# Substitutions in an antibody Fv against an ORF6C domain-containing protein

The target is an ORF6C domain-containing protein from Bacillales, possibly a single domain of it.

Target sequence: MGVEQETLHLGEQRRIQKAIAGKVYELESNPAVHPELFKKLYREIKSRFEVSTYKEVKREDLQEVIRYIEGWAPRKVS

Starting Fv, numbered sequentially along each chain: VH: EVQLQQSGAELVKPGASVKLSCTSSGFTFLFSMMQWVKQRPEEGLEWIGRIIPLLGKTKYDPKFQGKATITVDTSSNTAYLQLNSLTSEDTALYYCTRADPFNPLSGVYWGQGTLVTVSA VL: DIQMTQSPASLSASVGETVTITCRASGNIGYALSWFQQKQGKSPQLLVYSASKLGDGVPSRFSGSGSGTQYSLKINSLQPEDFGTYYCQHFSTHSTTFGGGTKLEIK

Modelled complex:
């Protein structure tokens, strides 16, 4: 039983961080919009994967989280 | 409070290269946008370029393509500006700036500036 | 890329006067416009962000307004410490653009 041993390593956390930042910057070049996009994406990750922070995502879910982020679009950004 | 510490003044010969550093404090360096700005004596501010440390992605003003190279060392929270083939036109004060991605308009910080003097 | 046209390039005024500095963007930048003050020998300091919001510790005699492509910085009741150079700035993930600056000098 290794749930604690199956939490993300720093490199895996960095992959999620890169995916989030990459997606937000792909969606929007105006930095004034970035805080709202970051908040929305973080909230949706936490809700979808039932975690308090993306760093708590299980290693077995890493690929699914990355695919979720890469396919993410906000319903309305305004 | 975020602080940016820039390397000391440089006196260099024409044709040489110089590498300036800017070390950032604070927790969010990886997500920030680090930029370099040139100010010649009695002149305005010129944007050189920026790097996003987490992504390693750079952008440059066309005027500085080939002149400037921006890199980062994420383990030391340090951004670098290398200037090549120095001429008298490169004599200037060089600032680094940092924009916090979560407050990018209000969370903007400037270093103290590094004077580069190019003299024969 | 966005170009910023700032005016006037220089301005002479007396303590107690009110002055206005303007910037025009070549394309719609919404509220993504900042104003900086630079005193002789010092780094630029944030005055206004998001077109109209004051930076921390900035006196209320400073105010910003505008959206889209037209922006103004107003300084009411000038004080001796307000003389220096003012810049507008817009930045995006692609580039940062400064206005040409306005030197505010004592008359």
């Amino acid at each position: 039983m290794g749930v604690e041993q199956e939490t993300l390593h720093l490199g895996e956390q960095r992959r999620i961080q890169k995916a989030i930042a990459g997606k937000v910057y792909e969606l929007e070049s105006n930095p004034a919009v970035h805080p709202e996009l970051f908040k929305k994406l973080y909230r949706e990750i936490k809700s979808r994967f039932e975690v308090s922070t993306y760093k708590e995502v299980k290693r077995e879910d890493l690929q699914e989280v990355i695919r979720y982020i890469e396919g993410w679009a906000p319903r309305k950004v305004s | 409070e975020v602080q940016l510490q820039q390397s000391g003044a440089e006196l260099v010969k024409p044709g040489a290269s110089v590498k300036l550093s800017c070390t950032s404090s604070g927790f969010t360096f990886l997500f920030s946008m680090m930029q370099w700005v040139k100010q010649r004596p009695e002149e305005g501010l010129e944007w050189i370029g920026r790097i996003i440390p987490l992504l390693g992605k750079t952008k440059y003003d066309p005027k500085f393509q080939g002149k400037a190279t921006i890199t980062v060392d994420t383990s030391s929270n340090t951004a670098y500006l290398q200037l090549n083939s120095l001429t008298s036109e490169d004599t200037a004060l060089y600032y680094c700036t940092r924009a916090d991605p979560f407050n990018p308009l209000s969370g903007v910080y400037w270093g103290q500036g590094t004077l580069v003097t190019v003299s024969a | 890329d966005i170009q910023m046209t700032q005016s006037p390039a220089s301005l002479s005024a007396s303590v107690g006067e009110t002055v206005t500095i303007t910037c025009r963007a070549s394309g719609n930048i919404g509220y993504a416009l900042s104003w900086f003050q630079q005193k002789q020998g010092k780094s630029p300091q944030l005055l206004v962000y998001s077109a109209s919001k004051l930076g921390d510790g900035v006196p209320s005699r400073f105010s910003g307004s505008g959206s889209g492509t037209q922006y103004s910085l107003k300084i009411n009741s000038l004080q001796p410490e307000d003389f220096g150079t003012y810049y507008c700035q817009h930045f995006s993930t692609h580039s940062t653009t400064f206005g040409g600056g306005t030197k505010l000098e004592i008359k």

All structures and binding outcomes described here are computational predictions, not measurements.

1. The first design makes VH I52L in CDR-H2, where the isoleucine rests against target Y25. It ranks worse than the starting Fv, which remains the running best. The model cannot place the altered Fv reliably, so no new contacts can be assigned. Leucine is the same size as isoleucine but branches farther from the backbone, and that shape may fit less well here.

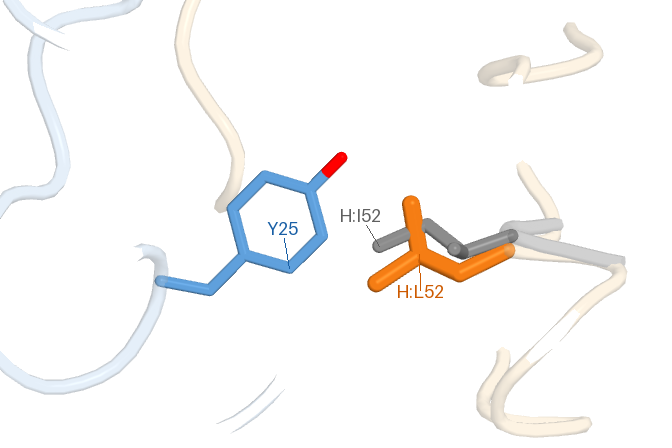
VH I52L is shown with target Y25, with the old side chain in gray, the new one in orange and the target in blue. Each close-up shows one of several predicted models, with close polar atoms joined by dashes; the text goes by what most predictions agree on, which may be fewer bonds.

2. VH L55F replaces a CDR-H2 leucine that lies against target K18 and Y25. This design is predicted to bind more weakly and is set aside. Its position on the target is uncertain. A broad, rigid ring may be harder than leucine to accommodate along this face of the helix.

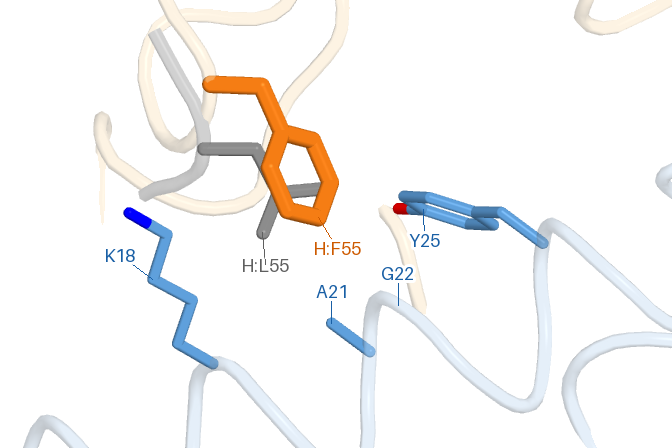
VH L55F is shown with target K18, A21, G22 and Y25.

3. VH N103T/L105K alters CDR-H3, where N103 grazes target P35 and L105 packs against target A32. The pair is predicted to be neutral and is not kept. Neither new residue holds a steady contact. VH P104 loses target P31 and P35, while VH M33 gains packing on target Y25. Gain and loss may offset each other, but the two substitutions cannot be judged separately.

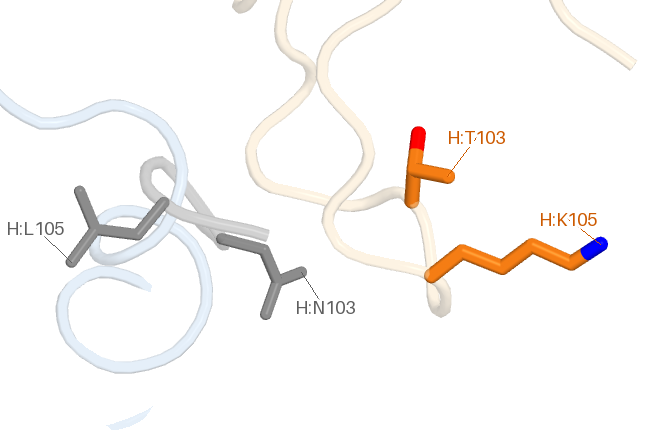
VH N103T/L105K is shown with the old binder laid onto the new pose and no target residue close enough to draw.

4. VH L105D exchanges the same leucine, in contact with target A32, for aspartate. The substitution is predicted to be strongly deleterious, and the starting Fv stays in place. No dependable binding arrangement emerges. Aspartate holds its charge close to the backbone, where it might lose water beside the alanine without finding a polar partner.

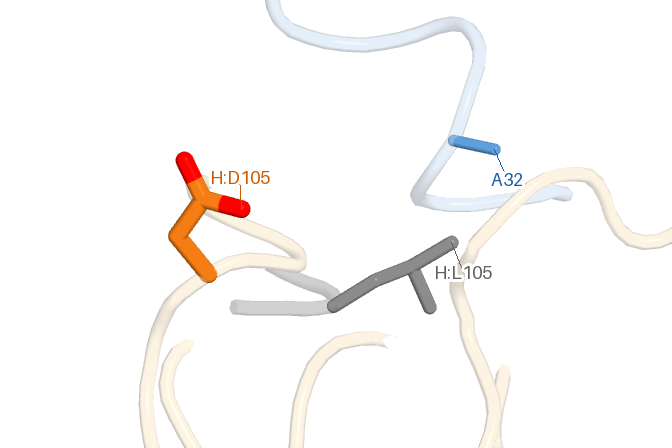
VH L105D is shown with target A32.

5. VH L55I/F102Y combines substitutions in two loops. L55 contacts target K18 and Y25, while F102 in CDR-H3 meets the aromatic target residues F38 and Y42. By the model, this design is far less likely to bind, and it is dropped. The complex is too uncertain to read. The altered branching at VH 55, the added hydroxyl at VH 102, or both could be responsible.

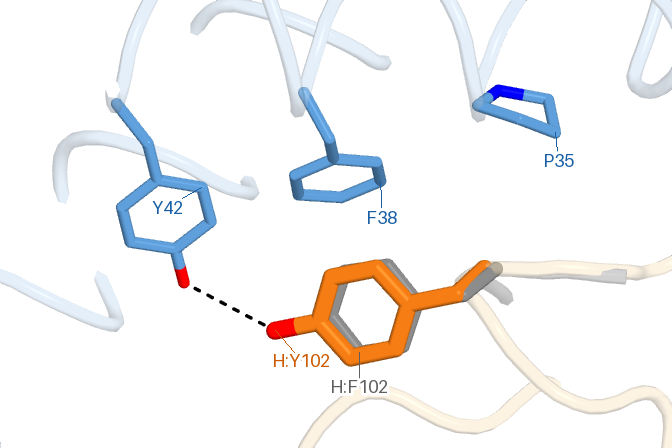
VH F102Y is shown with target P35, F38 and Y42.

6. VH P101V replaces a CDR-H3 proline that only brushes target Y25, H34, P35 and F38. It is predicted to be beneficial and becomes the running best. The valine packs against target Y25 and makes a backbone hydrogen bond to it. VH M33 also reaches that tyrosine, although VH L54 loses target R14 and VH P104 loses target P35. Replacing proline frees a backbone NH and loosens the loop, which plausibly allows closer engagement of the tyrosine while keeping a nonpolar side chain.

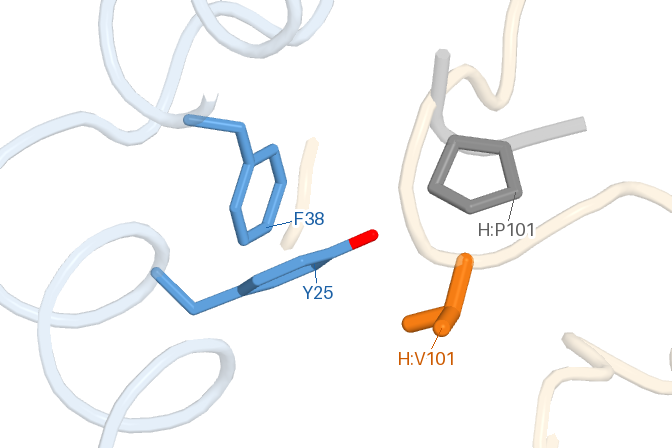
VH P101V is shown with target Y25 and F38.

7. With V101 in place, VH I52M puts methionine where isoleucine touches target Y25. The substitution is predicted to be tolerated, with no gain, so isoleucine stays. Methionine keeps the tyrosine contact. Its flexible, unbranched chain may adapt where leucine did not, although leucine was tried in a different background.

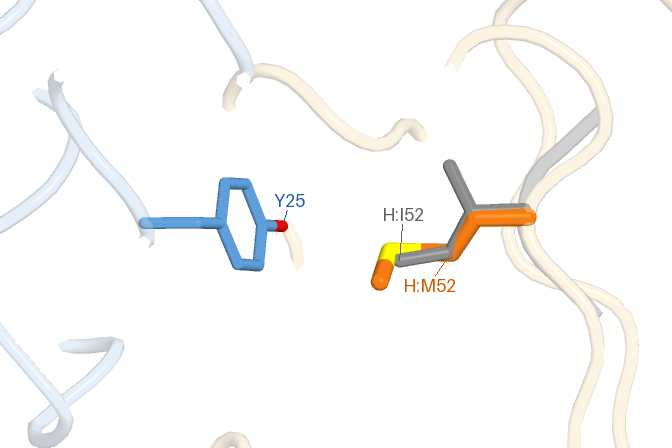
VH I52M is shown with target Y25.

8. VL G30N adds a side chain to a CDR-L1 glycine that has no lasting contact with the target. The design is predicted to bind more tightly and takes over as the running best. VL N30 now makes a backbone hydrogen bond to target N30, in a loop between helices. Asparagine suits such an exposed polar site and, being less flexible than glycine, may also steady CDR-L1.

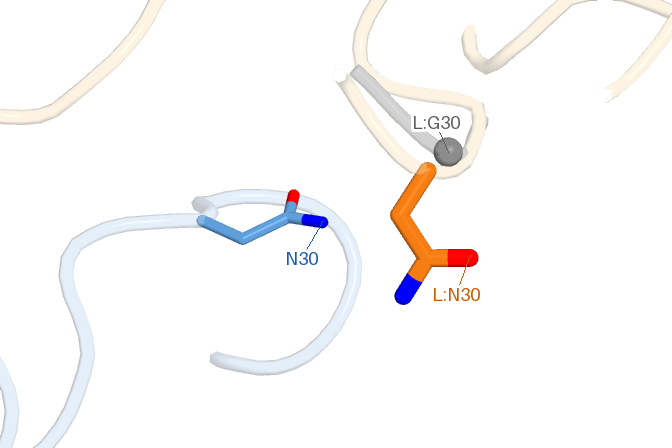
VL G30N is shown with target N30.

9. VH L105R substitutes a leucine that now touches both P31 and A32 of the target. It ranks far worse, and leucine is retained. The model finds no convincing placement for this Fv. The guanidinium group may be poorly matched to these small nonpolar residues. Charge alone is an incomplete explanation, however, because lysine was tolerated alongside VH N103T in the starting background.

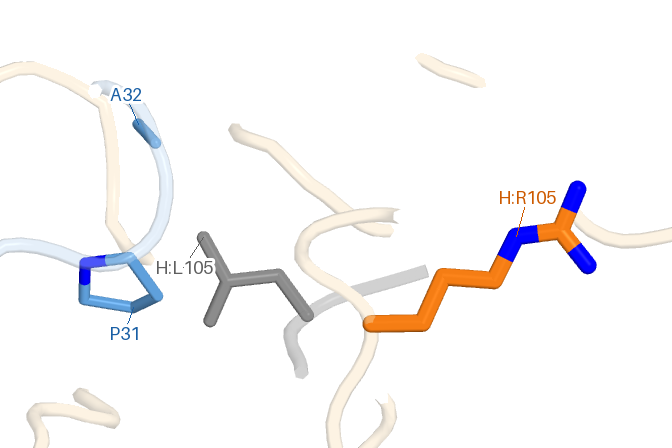
VH L105R is shown with target P31 and A32.

10. VH L105Y offers an aromatic ring in place of the leucine on target P31 and A32. The effect is predicted to be neutral, leaving the running best unchanged. Tyrosine preserves both contacts, and VH F102 picks up target Q17. There is evidently room for a large side chain, and the ring probably supplies nonpolar surface much as leucine does.

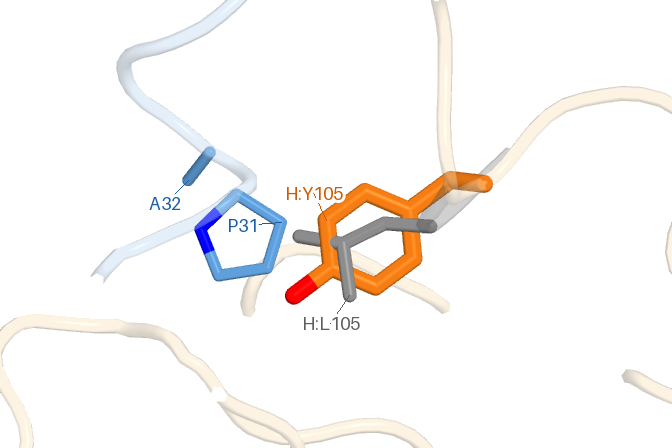
VH L105Y is shown with target P31 and A32.

11. VH L30I/F31E changes adjacent CDR-H1 residues, of which L30 lies against target R14 and F31 against target Q17. Together they are predicted to be advantageous, and both enter the running best. I30 only skims the arginine, whereas E31 keeps the packing on the glutamine and adds a hydrogen bond to it. VH F102 also gains contact with target Q17. A carboxylate is a plausible match for this polar stretch, with target R14 and K18 nearby, but neither substitution was tried alone, so the credit belongs to the pair.

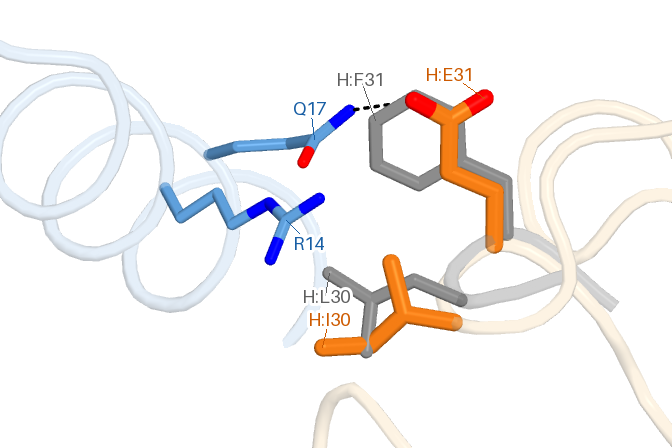
VH L30I/F31E is shown with target R14 and Q17.

12. VL Y31G removes a CDR-L1 ring that makes only glancing contact with target A32. The design ranks about level with the running best and is not adopted. Glycine has no stable contact with the target. That so large a side chain can be removed suggests that it contributes little to the interface.

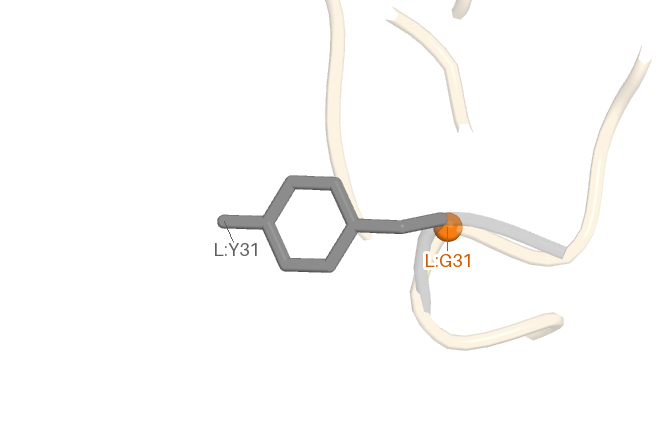
VL Y31G is shown with no target residue near enough to draw.

13. VH I52V shortens the isoleucine beside target Y25 by one carbon. By the model, binding is about as likely as before, and the running best stands. Valine no longer touches the target consistently, so this particular contact appears dispensable, perhaps because VH M33 and V101 also cover the tyrosine. The contacts leave unexplained why leucine fared worse than either valine or methionine.

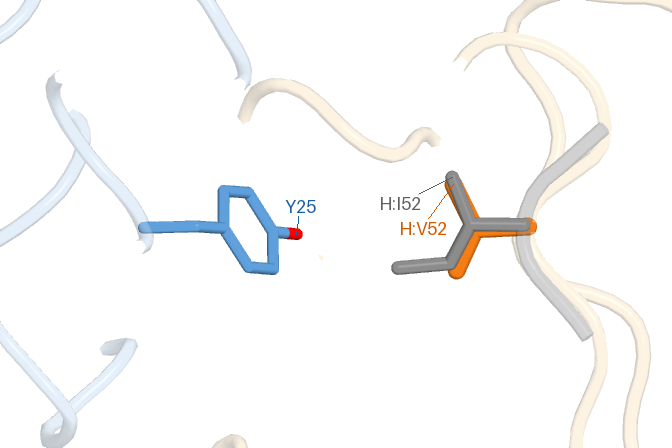
VH I52V is shown with target Y25.

14. VL T93V replaces a CDR-L3 threonine that packs against target Y25 and S29 and shares a backbone-to-backbone hydrogen bond with the serine. The substitution is predicted to be neutral and is not carried forward. Valine keeps all these interactions, and VH L55 regains contact with target Y25. Shape and main-chain position therefore seem to matter more than the threonine hydroxyl.

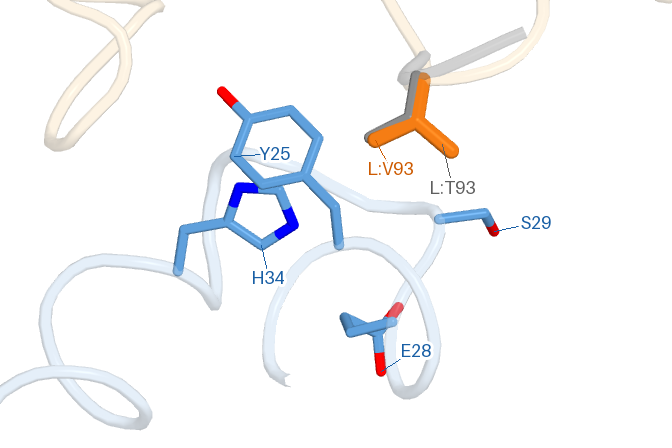
VL T93V is shown with target Y25, E28, S29 and H34.

15. VL S92K places a long, positively charged side chain at a CDR-L3 position in light contact with target S29 and P31. It is predicted to be tolerated without benefit, so serine remains. Lysine touches the same residues just as faintly, and VH L55 again meets target Y25. The added length probably extends into solvent.

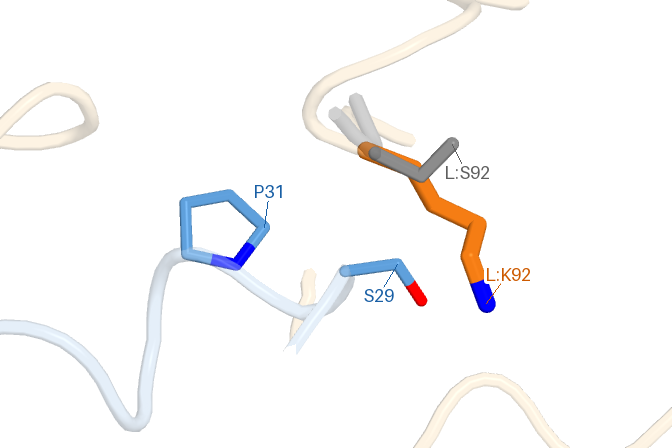
VL S92K is shown with target S29 and P31.

16. VL S92Q tries an uncharged amide in place of that serine, at the margin of target S29 and P31. The design ranks about the same as the running best, which is kept. Glutamine also does no more than graze these residues, consistent with a peripheral position that accepts different polar side chains.

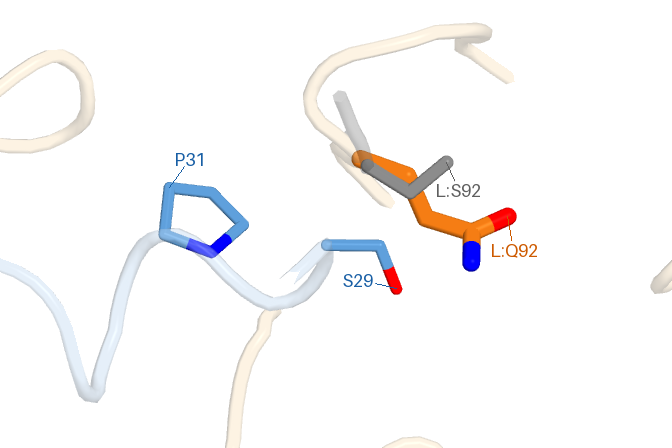
VL S92Q is shown with target S29 and P31.

The best design overall is design 11, which carries VH L30I/F31E/P101V and VL G30N. It ranks far better than the starting Fv, and its interface is modelled with confidence.

Final sequence: VH: EVQLQQSGAELVKPGASVKLSCTSSGFTFIESMMQWVKQRPEEGLEWIGRIIPLLGKTKYDPKFQGKATITVDTSSNTAYLQLNSLTSEDTALYYCTRADVFNPLSGVYWGQGTLVTVSA VL: DIQMTQSPASLSASVGETVTITCRASGNINYALSWFQQKQGKSPQLLVYSASKLGDGVPSRFSGSGSGTQYSLKINSLQPEDFGTYYCQHFSTHSTTFGGGTKLEIK

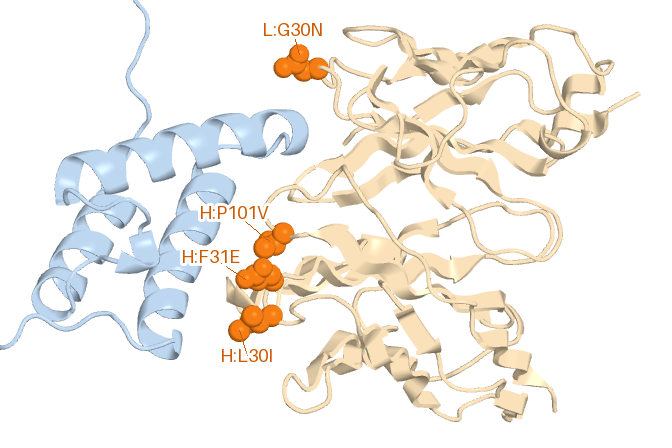
The final complex is shown with the target in pale blue, the Fv in pale orange and the side chains that differ from the start as orange spheres.

The predictions favor a binder that surrounds target Y25 with nonpolar surface and adds hydrogen bonds on either side. VH M33, I52 and V101 and VL T93 pack against this tyrosine, and valine is preferred to proline at VH 101, where it brings a backbone hydrogen bond. Target Q17 is well served by glutamate at VH 31, as tried with isoleucine at VH 30. The target loop at S29 and N30 offers backbone hydrogen bonds, met by threonine or valine at VL 93 and asparagine at VL 30.

The remaining contacts are largely nonpolar. VH L54 and L55 lie along the target helix from Q17 to G22, and VH F102 spans target Q17, A21 and F38. VH N103 rests on target P35, while VH P104 and VL F91 meet target P31. Leucine or tyrosine at VH 105 covers target P31 and A32.

The predictions argue most strongly against aspartate or arginine at VH 105 and the combination VH L55I/F102Y, and also against phenylalanine at VH 55 and leucine at VH 52. VL 31 and VL 92 accept the substitutions tried but show no predicted gain from them.